Nanobody mutations against a MarR family regulator

The target is a MarR family winged helix-turn-helix transcriptional regulator from Limosilactobacillus.

Target sequence: MSIPDIGKLVKKTDIALNRQMNQFAKKYDLTGVQMSIIDYLSRCPDHRAPQKALENEFDIQRSTTTIILQRMEKRHLVVRQTNSQDRRIREVHLTEQAVALIPVVNDYINYHQNQLRQQFTSAELETVVKVLEALRRIDHE

Starting nanobody, numbered sequentially rather than by an antibody scheme: EVQLVESGGGVVQPGGSLRLSCVASRITDGFRLRAWYRQTPGNQRDWLATIFRNGKEIYADSVKGRFTVSRDNAKNTVYLQMNSLRPEDTALYYCRDGDDDYWGQGTLVTVSS

Modelled complex:
């Protein structure tokens, strides 16, 4: 019995999850990527990170990240501040309004994870994590 | 273009209540949230509460349990019910349409004995 191409399955899954997240986020006048940034920053110390960290986390070019953050700033979801020790570094902080949205984001993520736990054993899910982490580390030069 | 008019401010004693209103003079279609802010002299505007298109409400910790935001879509009006008012709640109160940089003129709330 052959295992389907895992890389293609991951791609299809990513597309489906992004679509679902965008549909959910729209109810709160957000995009899926805006929700993802709120989630990421919520796990950072003081709910802040350098913009470069966001570029790396989401694998997005600086110019695109800047546009997304400008839209979030206009929506009063983030504040961008120049780093006091290097003025070329922009730090991004969640506003109190965005912090208040953290439970909404958590409820979305927890729902999906709980559905998986209801269908699969812990051992099965741990194996999936190991496979996905291994796949991320493969580098074909 | 959206014009927002806040009203309902006034002078009240500590422990009192006020209900603020925010009326949009022109209706904009689409996906707009409404949010309440307040400002004291020399300080930034502080976010207080937001009501989303789907009716979900979120609150700043400083007002949670005392303030309630609500919306009457037929009147294109958002309300802020303020209970258990404290002297620290004295401020100019603003509402905002989520996608615009427009701020109304604000309505003054003074909490003093």
């Amino acid at each position: 019995m052959s295992i389907p191409d895992i890389g293609k399955l991951v791609k299809k899954t990513d597309i489906a999850l992004n679509r679902q997240m965008n549909q959910f986020a729209k109810k709160y006048d957000l995009t899926g990527v805006q929700m993802s940034i709120i989630d990421y920053l919520s796990r950072c110390p003081d709910h802040r990170a350098p913009q470069k960290a966001l570029e790396n986390e989401f694998d997005i070019q600086r110019s695109t990240t800047t546009i997304i953050l400008q839209r979030m700033e206009k929506r009063h979801l983030v504040v961008r501040q120049t780093n006091s020790q290097d003025r070329r570094i922009r730090e991004v902080h969640l506003t109190e309004q965005a912090v208040a949205l953290i439970p909404v984001v958590n409820d979305y993520i927890n729902y999906h994870q709980n559905q998986l736990r209801q269908q699969f054993t812990s051992a099965e899910l741990e194996t999936v994590v190991k496979v996905l982490e291994a796949l991320r580390r493969i580098d074909h030069e | 273009e959206v014009q927002l008019v806040e009203s309902g401010g006034g002078v009240v004693q500590p422990g009192g209540s006020l209900r603020l209103s925010c009326v949009a003079s022109r209706i904009t279609d689409g996906f707009r949230l409404r949010a309440w802010y307040r400002q004291t002299p020399g300080n930034q505007r502080d976010w207080l509460a937001t009501i989303f298109r789907n009716g979900k409400e979120i609150y700043a910790d400083s007002v949670k349990g005392r303030f309630t935001v609500s919306r009457d879509n037929a009147k294109n009006t958002v309300y802020l019910q303020m209970n258990s008012l404290r002297p620290e709640d004295t401020a100019l109160y603003y509402c905002r349409d989520g996608d615009d940089d427009y701020w109304g003129q604000g309505t003054l709330v003074t909490v003093s004995s």

All structures and outcomes described here were computed, and none was measured.

The first mutant, F31M+G98Y, was predicted to bind about as well as the starting design. In CDR1, F31 had packed on the target's K26, whereas methionine made no steady contact. In CDR3, G98 had only grazed target R75, while tyrosine packed on R75 and D29 and hydrogen-bonded to the D29 backbone. The nanobody also traded a salt bridge from D99 to target R75 for one from D101 to target K74. Gains and losses may have cancelled, and neither mutation was kept.

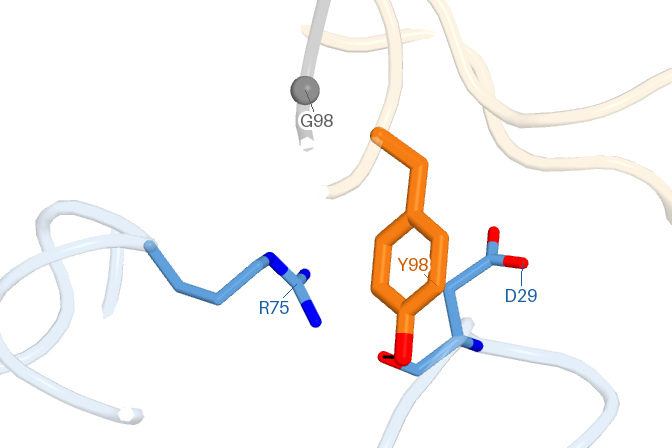
G98Y beside target D29 and R75, with the old side chain gray, the new one orange and target residues blue. Each close-up shows one of several predicted models, with close polar atoms joined by dashes; the text follows the consensus of the predictions, so the two can differ.

L33V, in CDR1, also registered no real change in predicted affinity. The smaller valine still packed on D29, in a target loop. Nanobody R53 gained a backbone hydrogen bond to D29, while D99 lost its salt bridge to target R75. Leucine stayed.

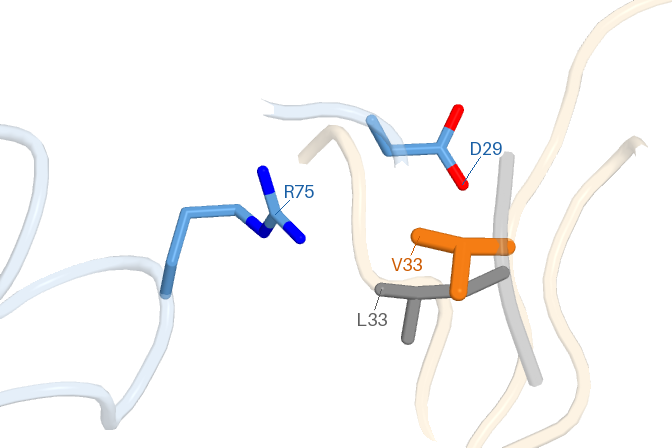
L33V with target D29 and R75.

Predicted affinity for F52I+R96Y fell sharply. F52, in CDR2, had packed on target Y28 and L101, and R96, in CDR3, had lain against target H76 and hydrogen-bonded to the K74 backbone. The mutant could not be placed reliably on the target, so neither change could be blamed individually.

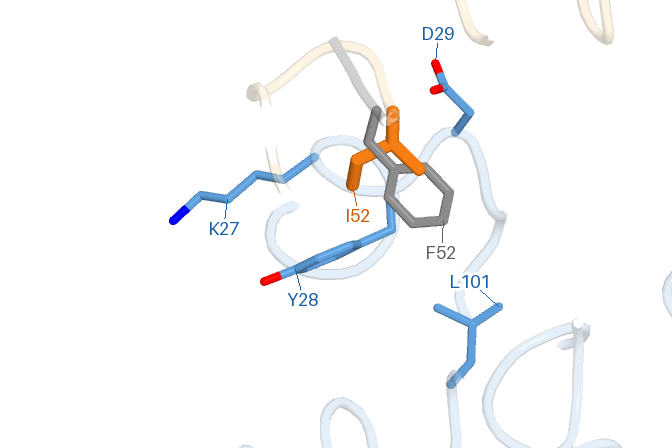
F52I laid onto the earlier design's pose, with target K27, Y28, D29 and L101.

With F52K, the modelled association was strongly disfavored, and again no dependable binding arrangement emerged. Lysine replaced a flat, nonpolar ring with a flexible, charged chain, probably a poor partner for the hydrophobic surface of target Y28 and L101.

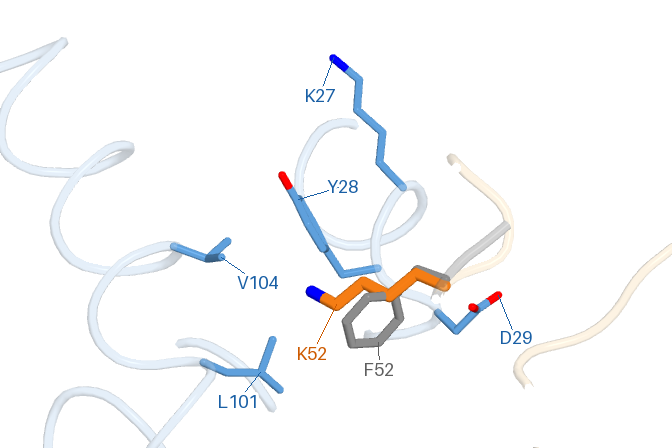
F52K laid onto the earlier design's pose, with target K27, Y28, D29, L101 and V104.

The model placed R53V, in CDR2, above the starting design. Arginine had formed a salt bridge with target D29, whereas valine merely brushed target K27, so the contacts did not explain the gain. An exposed salt bridge can be worth little once the cost of shedding water and ordering a long side chain is paid. This mutant became the working design.

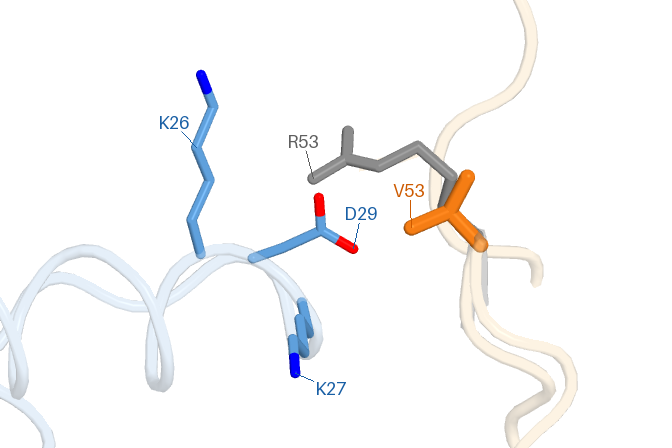
R53V with target K26, K27 and D29.

The predicted effect of L33I was weaker binding, and the mutation was dropped. Both isomers packed on target D29, leaving no obvious cause. Isoleucine branches closer to the backbone, but so does valine, which had been tolerated in the starting design, so branching alone was not a convincing explanation.

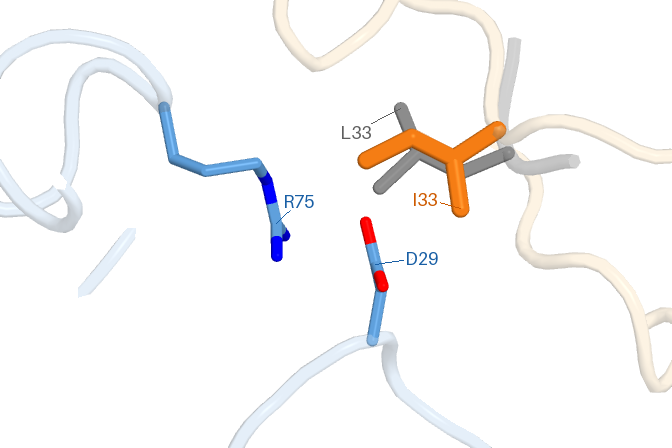
L33I with target D29 and R75.

V53K+N54S, both in CDR2, came back with higher predicted affinity. Lysine made no steady contact where valine had brushed target K27. N54 had hydrogen-bonded to target Y28, while serine bonded to the K27 backbone and packed on that residue. Nanobody F52 gained packing on target D29, and framework D61 lost both a backbone hydrogen bond to target E96 and its proximity to that like charge. A better-seated loop or reduced repulsion could have helped, though the two mutations could not be separated. Both entered the working design.

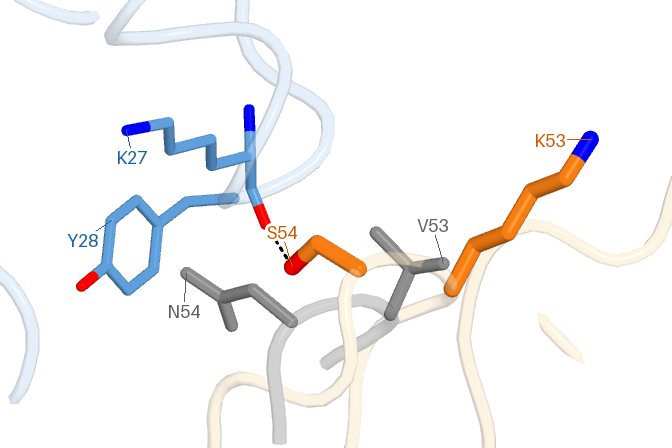
V53K+N54S with target K27 and Y28.

Predicted affinity for R32V, in CDR1, stayed about the same. In the working design, this arginine packed on target D29 and formed a salt bridge with it, but also sat near the positive target R75. Valine made no lasting contact, so attraction and repulsion may have vanished together. Arginine was retained.

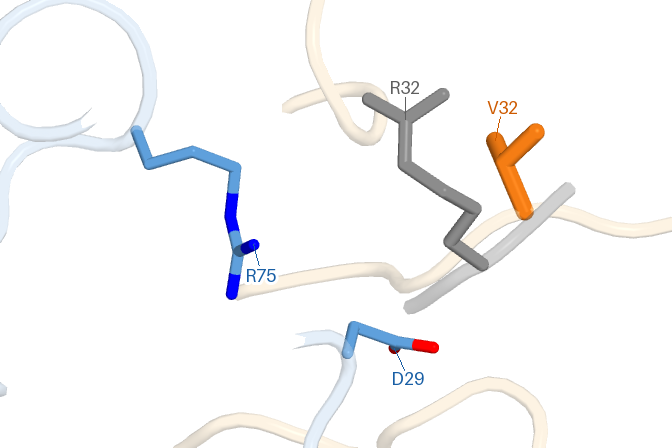
R32V with target D29 and R75.

For F52L+K56L, both in CDR2, the computed association was far less favorable than for the working design. L52 still packed on target Y28 and D29, and L56 on Y28, as their predecessors had, but nanobody S54 lost its packing on target K27. Keeping the same partners did not ensure an equally good fit, and this pair alone could not show which mutation was responsible.

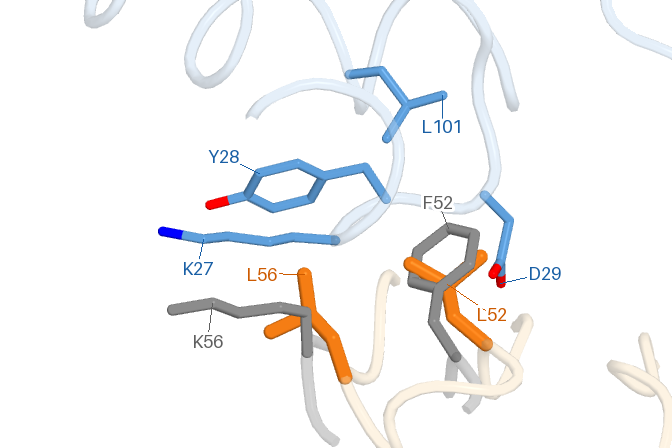
F52L+K56L with target K27, Y28, D29 and L101.

F52W ranked far below the working design in the predictions. Tryptophan kept the packing on target Y28 and D29, reached L101 and hydrogen-bonded to the Y28 backbone. Those additions did not account for the loss. Perhaps the larger ring fitted only at the expense of the surrounding loop, and being aromatic was not enough.

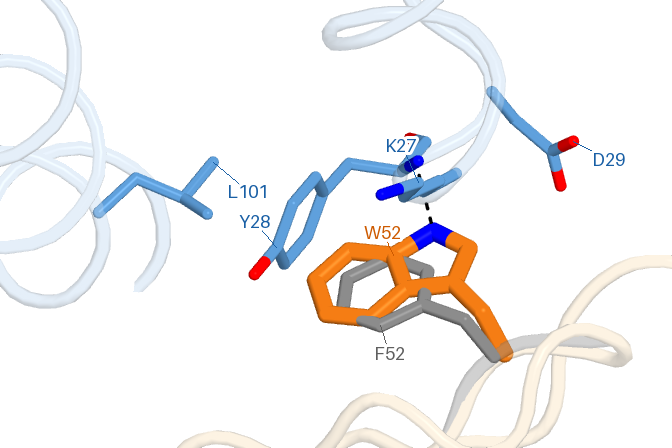
F52W with target K27, Y28, D29 and L101.

I58V, in CDR2, was expected to weaken binding. Isoleucine packed on A100 and L101 in a target helix, and valine, one carbon smaller, scarcely reached them. Framework Y37 gained a hydrogen bond to target Q97, but this apparently did not repay the lost hydrophobic contact.

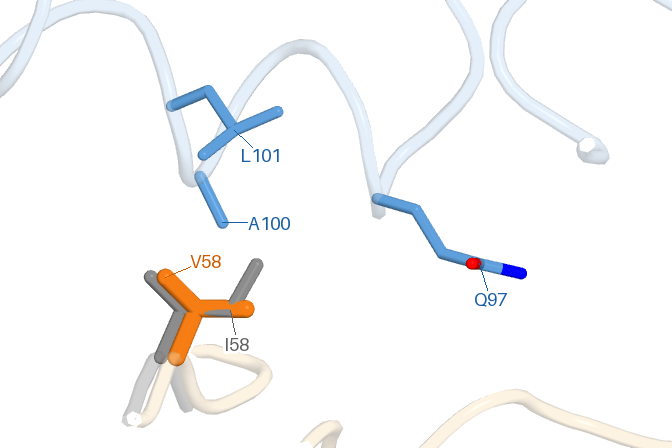
I58V with target Q97, A100 and L101.

F52L on its own showed a steep drop in predicted affinity. The phenylalanine had rested on target Y28 and D29, and with leucine the model found no convincing placement for the nanobody. This mutation was therefore enough to explain the earlier F52L+K56L result. Alongside lysine and tryptophan, it suggested that the site was sensitive to ring size and shape as well as hydrophobicity.

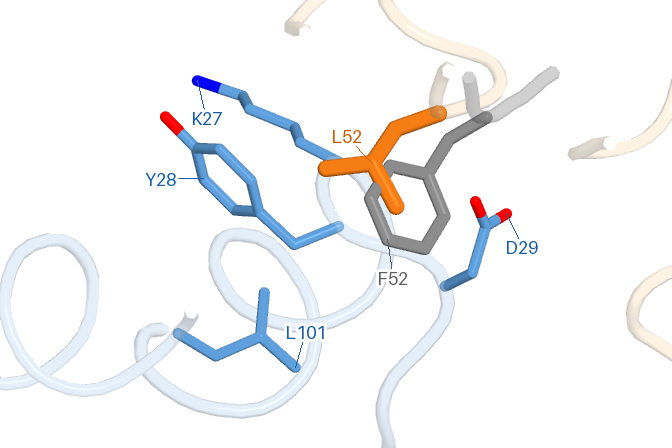
F52L with target K27, Y28, D29 and L101.

Predicted affinity for S54D went down steeply. Aspartate still packed on target K27 but lost serine's hydrogen bond to its backbone, and formed no salt bridge with the lysine. A serine hydroxyl can donate a hydrogen bond to a backbone carbonyl, whereas a charged carboxylate cannot, which may explain the penalty.

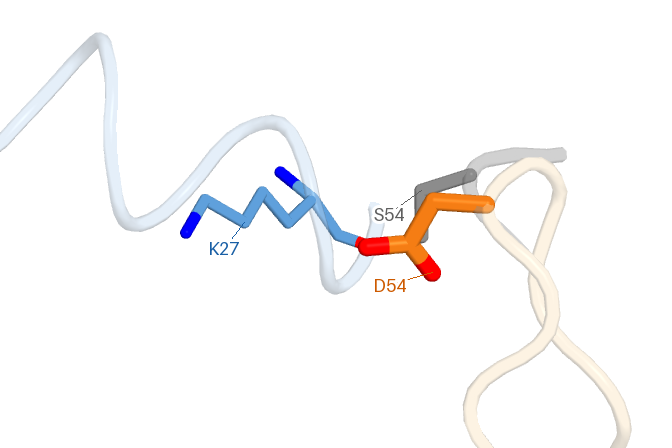
S54D with target K27.

With D100S, in CDR3, the modelled association was on par with the working design. Both aspartate and serine made only glancing contact with target K74, so the negative charge seemed to contribute little from this peripheral position. The mutation was not kept.

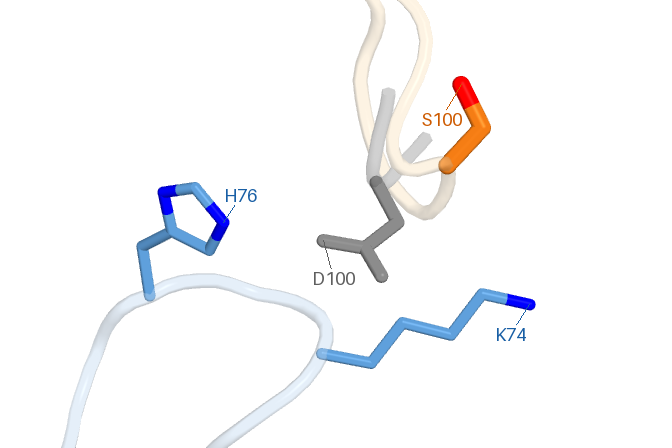
D100S with target K74 and H76.

The calculation put K56A above the working design. Alanine packed on target Y28 just as lysine had, suggesting that the part nearest the backbone was sufficient. Trimming the rest may have removed the cost of confining a flexible, charged chain near target K27, although no change in contacts demonstrated this. A56 was carried forward.

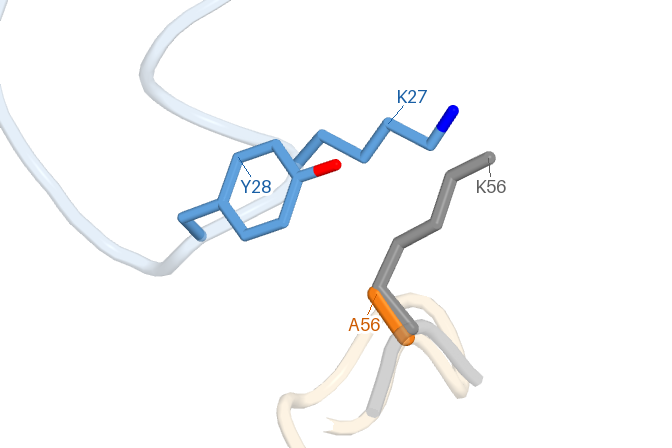
K56A with target K27 and Y28.

F31L+I58L was predicted to leave binding neither stronger nor weaker. By this stage nanobody F31 had no steady hold on the target, and neither did its replacement. L58 preserved the packing on target A100 and L101 that valine had largely lost, consistent with size mattering more than branching here. The working design was unchanged.

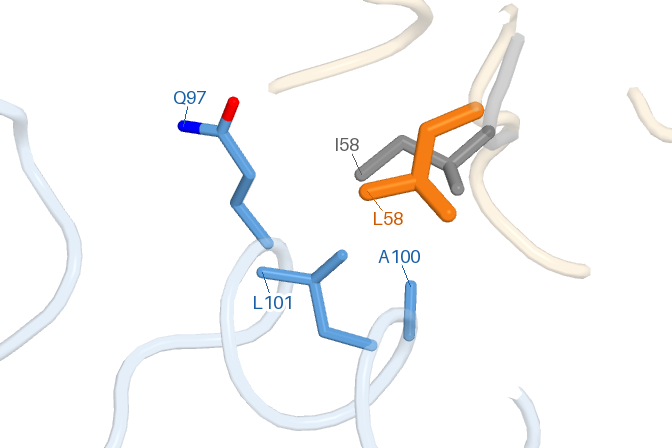
I58L with target Q97, A100 and L101.

S54R came out with lower predicted affinity. Arginine gave up serine's contacts with target K27, instead hydrogen-bonding to the K26 backbone, packing on K26 and forming a salt bridge with D29. It also brought its positive charge close to that of K26. As with aspartate, losing the bond to the K27 backbone probably mattered, here with repulsion added.

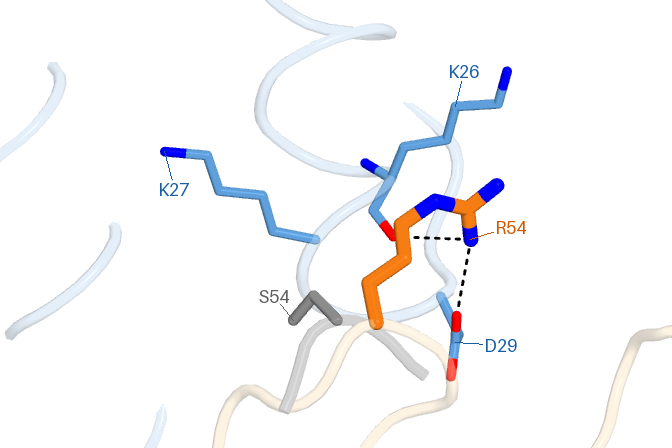
S54R with target K26, K27 and D29.

The best design overall carried R53K+N54S+K56A, all in CDR2. It was predicted to bind far better than the starting nanobody, with a confidently modelled interface in which K53 now packed on target D29 and made a backbone hydrogen bond to it.

Final sequence: EVQLVESGGGVVQPGGSLRLSCVASRITDGFRLRAWYRQTPGNQRDWLATIFKSGAEIYADSVKGRFTVSRDNAKNTVYLQMNSLRPEDTALYYCRDGDDDYWGQGTLVTVSS

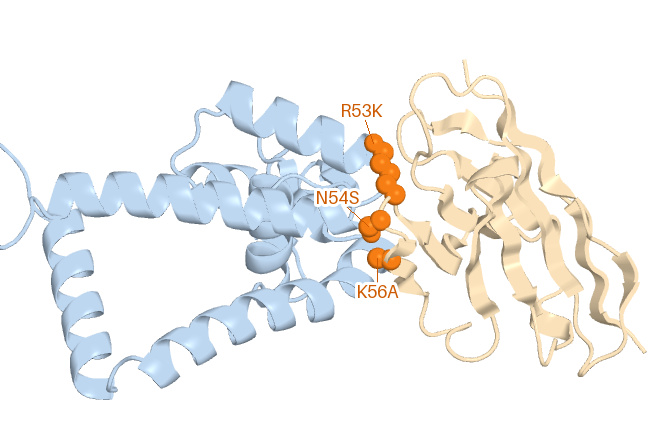
The final complex, with the target pale blue, the nanobody pale orange and side chains that differ from the start as orange spheres.

For this target, the predictions favored a closely fitted CDR2 against K27, Y28, D29 and L101. Nanobody position 52 called for phenylalanine, as leucine, lysine and tryptophan each caused a large predicted loss. Serine suited position 54, bonding to the target's K27 backbone, and alanine was enough at 56 against Y28. Position 58 needed the reach of isoleucine or leucine to cover target A100 and L101. Position 53 did not need its original salt bridge, and leucine was a safe choice at 33, against target D29 and R75.

The rest of the modelled interface came from framework W47 on target E96, Q97 and A100, T50 bonding to target Q97, and Y37, R96 and W103 around target H76, with R96 also bonding to the K74 backbone. None of these nanobody residues was mutated alone, so their individual importance remained untested. The predictions argued against replacing F52, putting aspartate or arginine at 54, shortening 58 or using isoleucine at 33, and against assuming that an extra hydrogen bond or salt bridge would improve the design.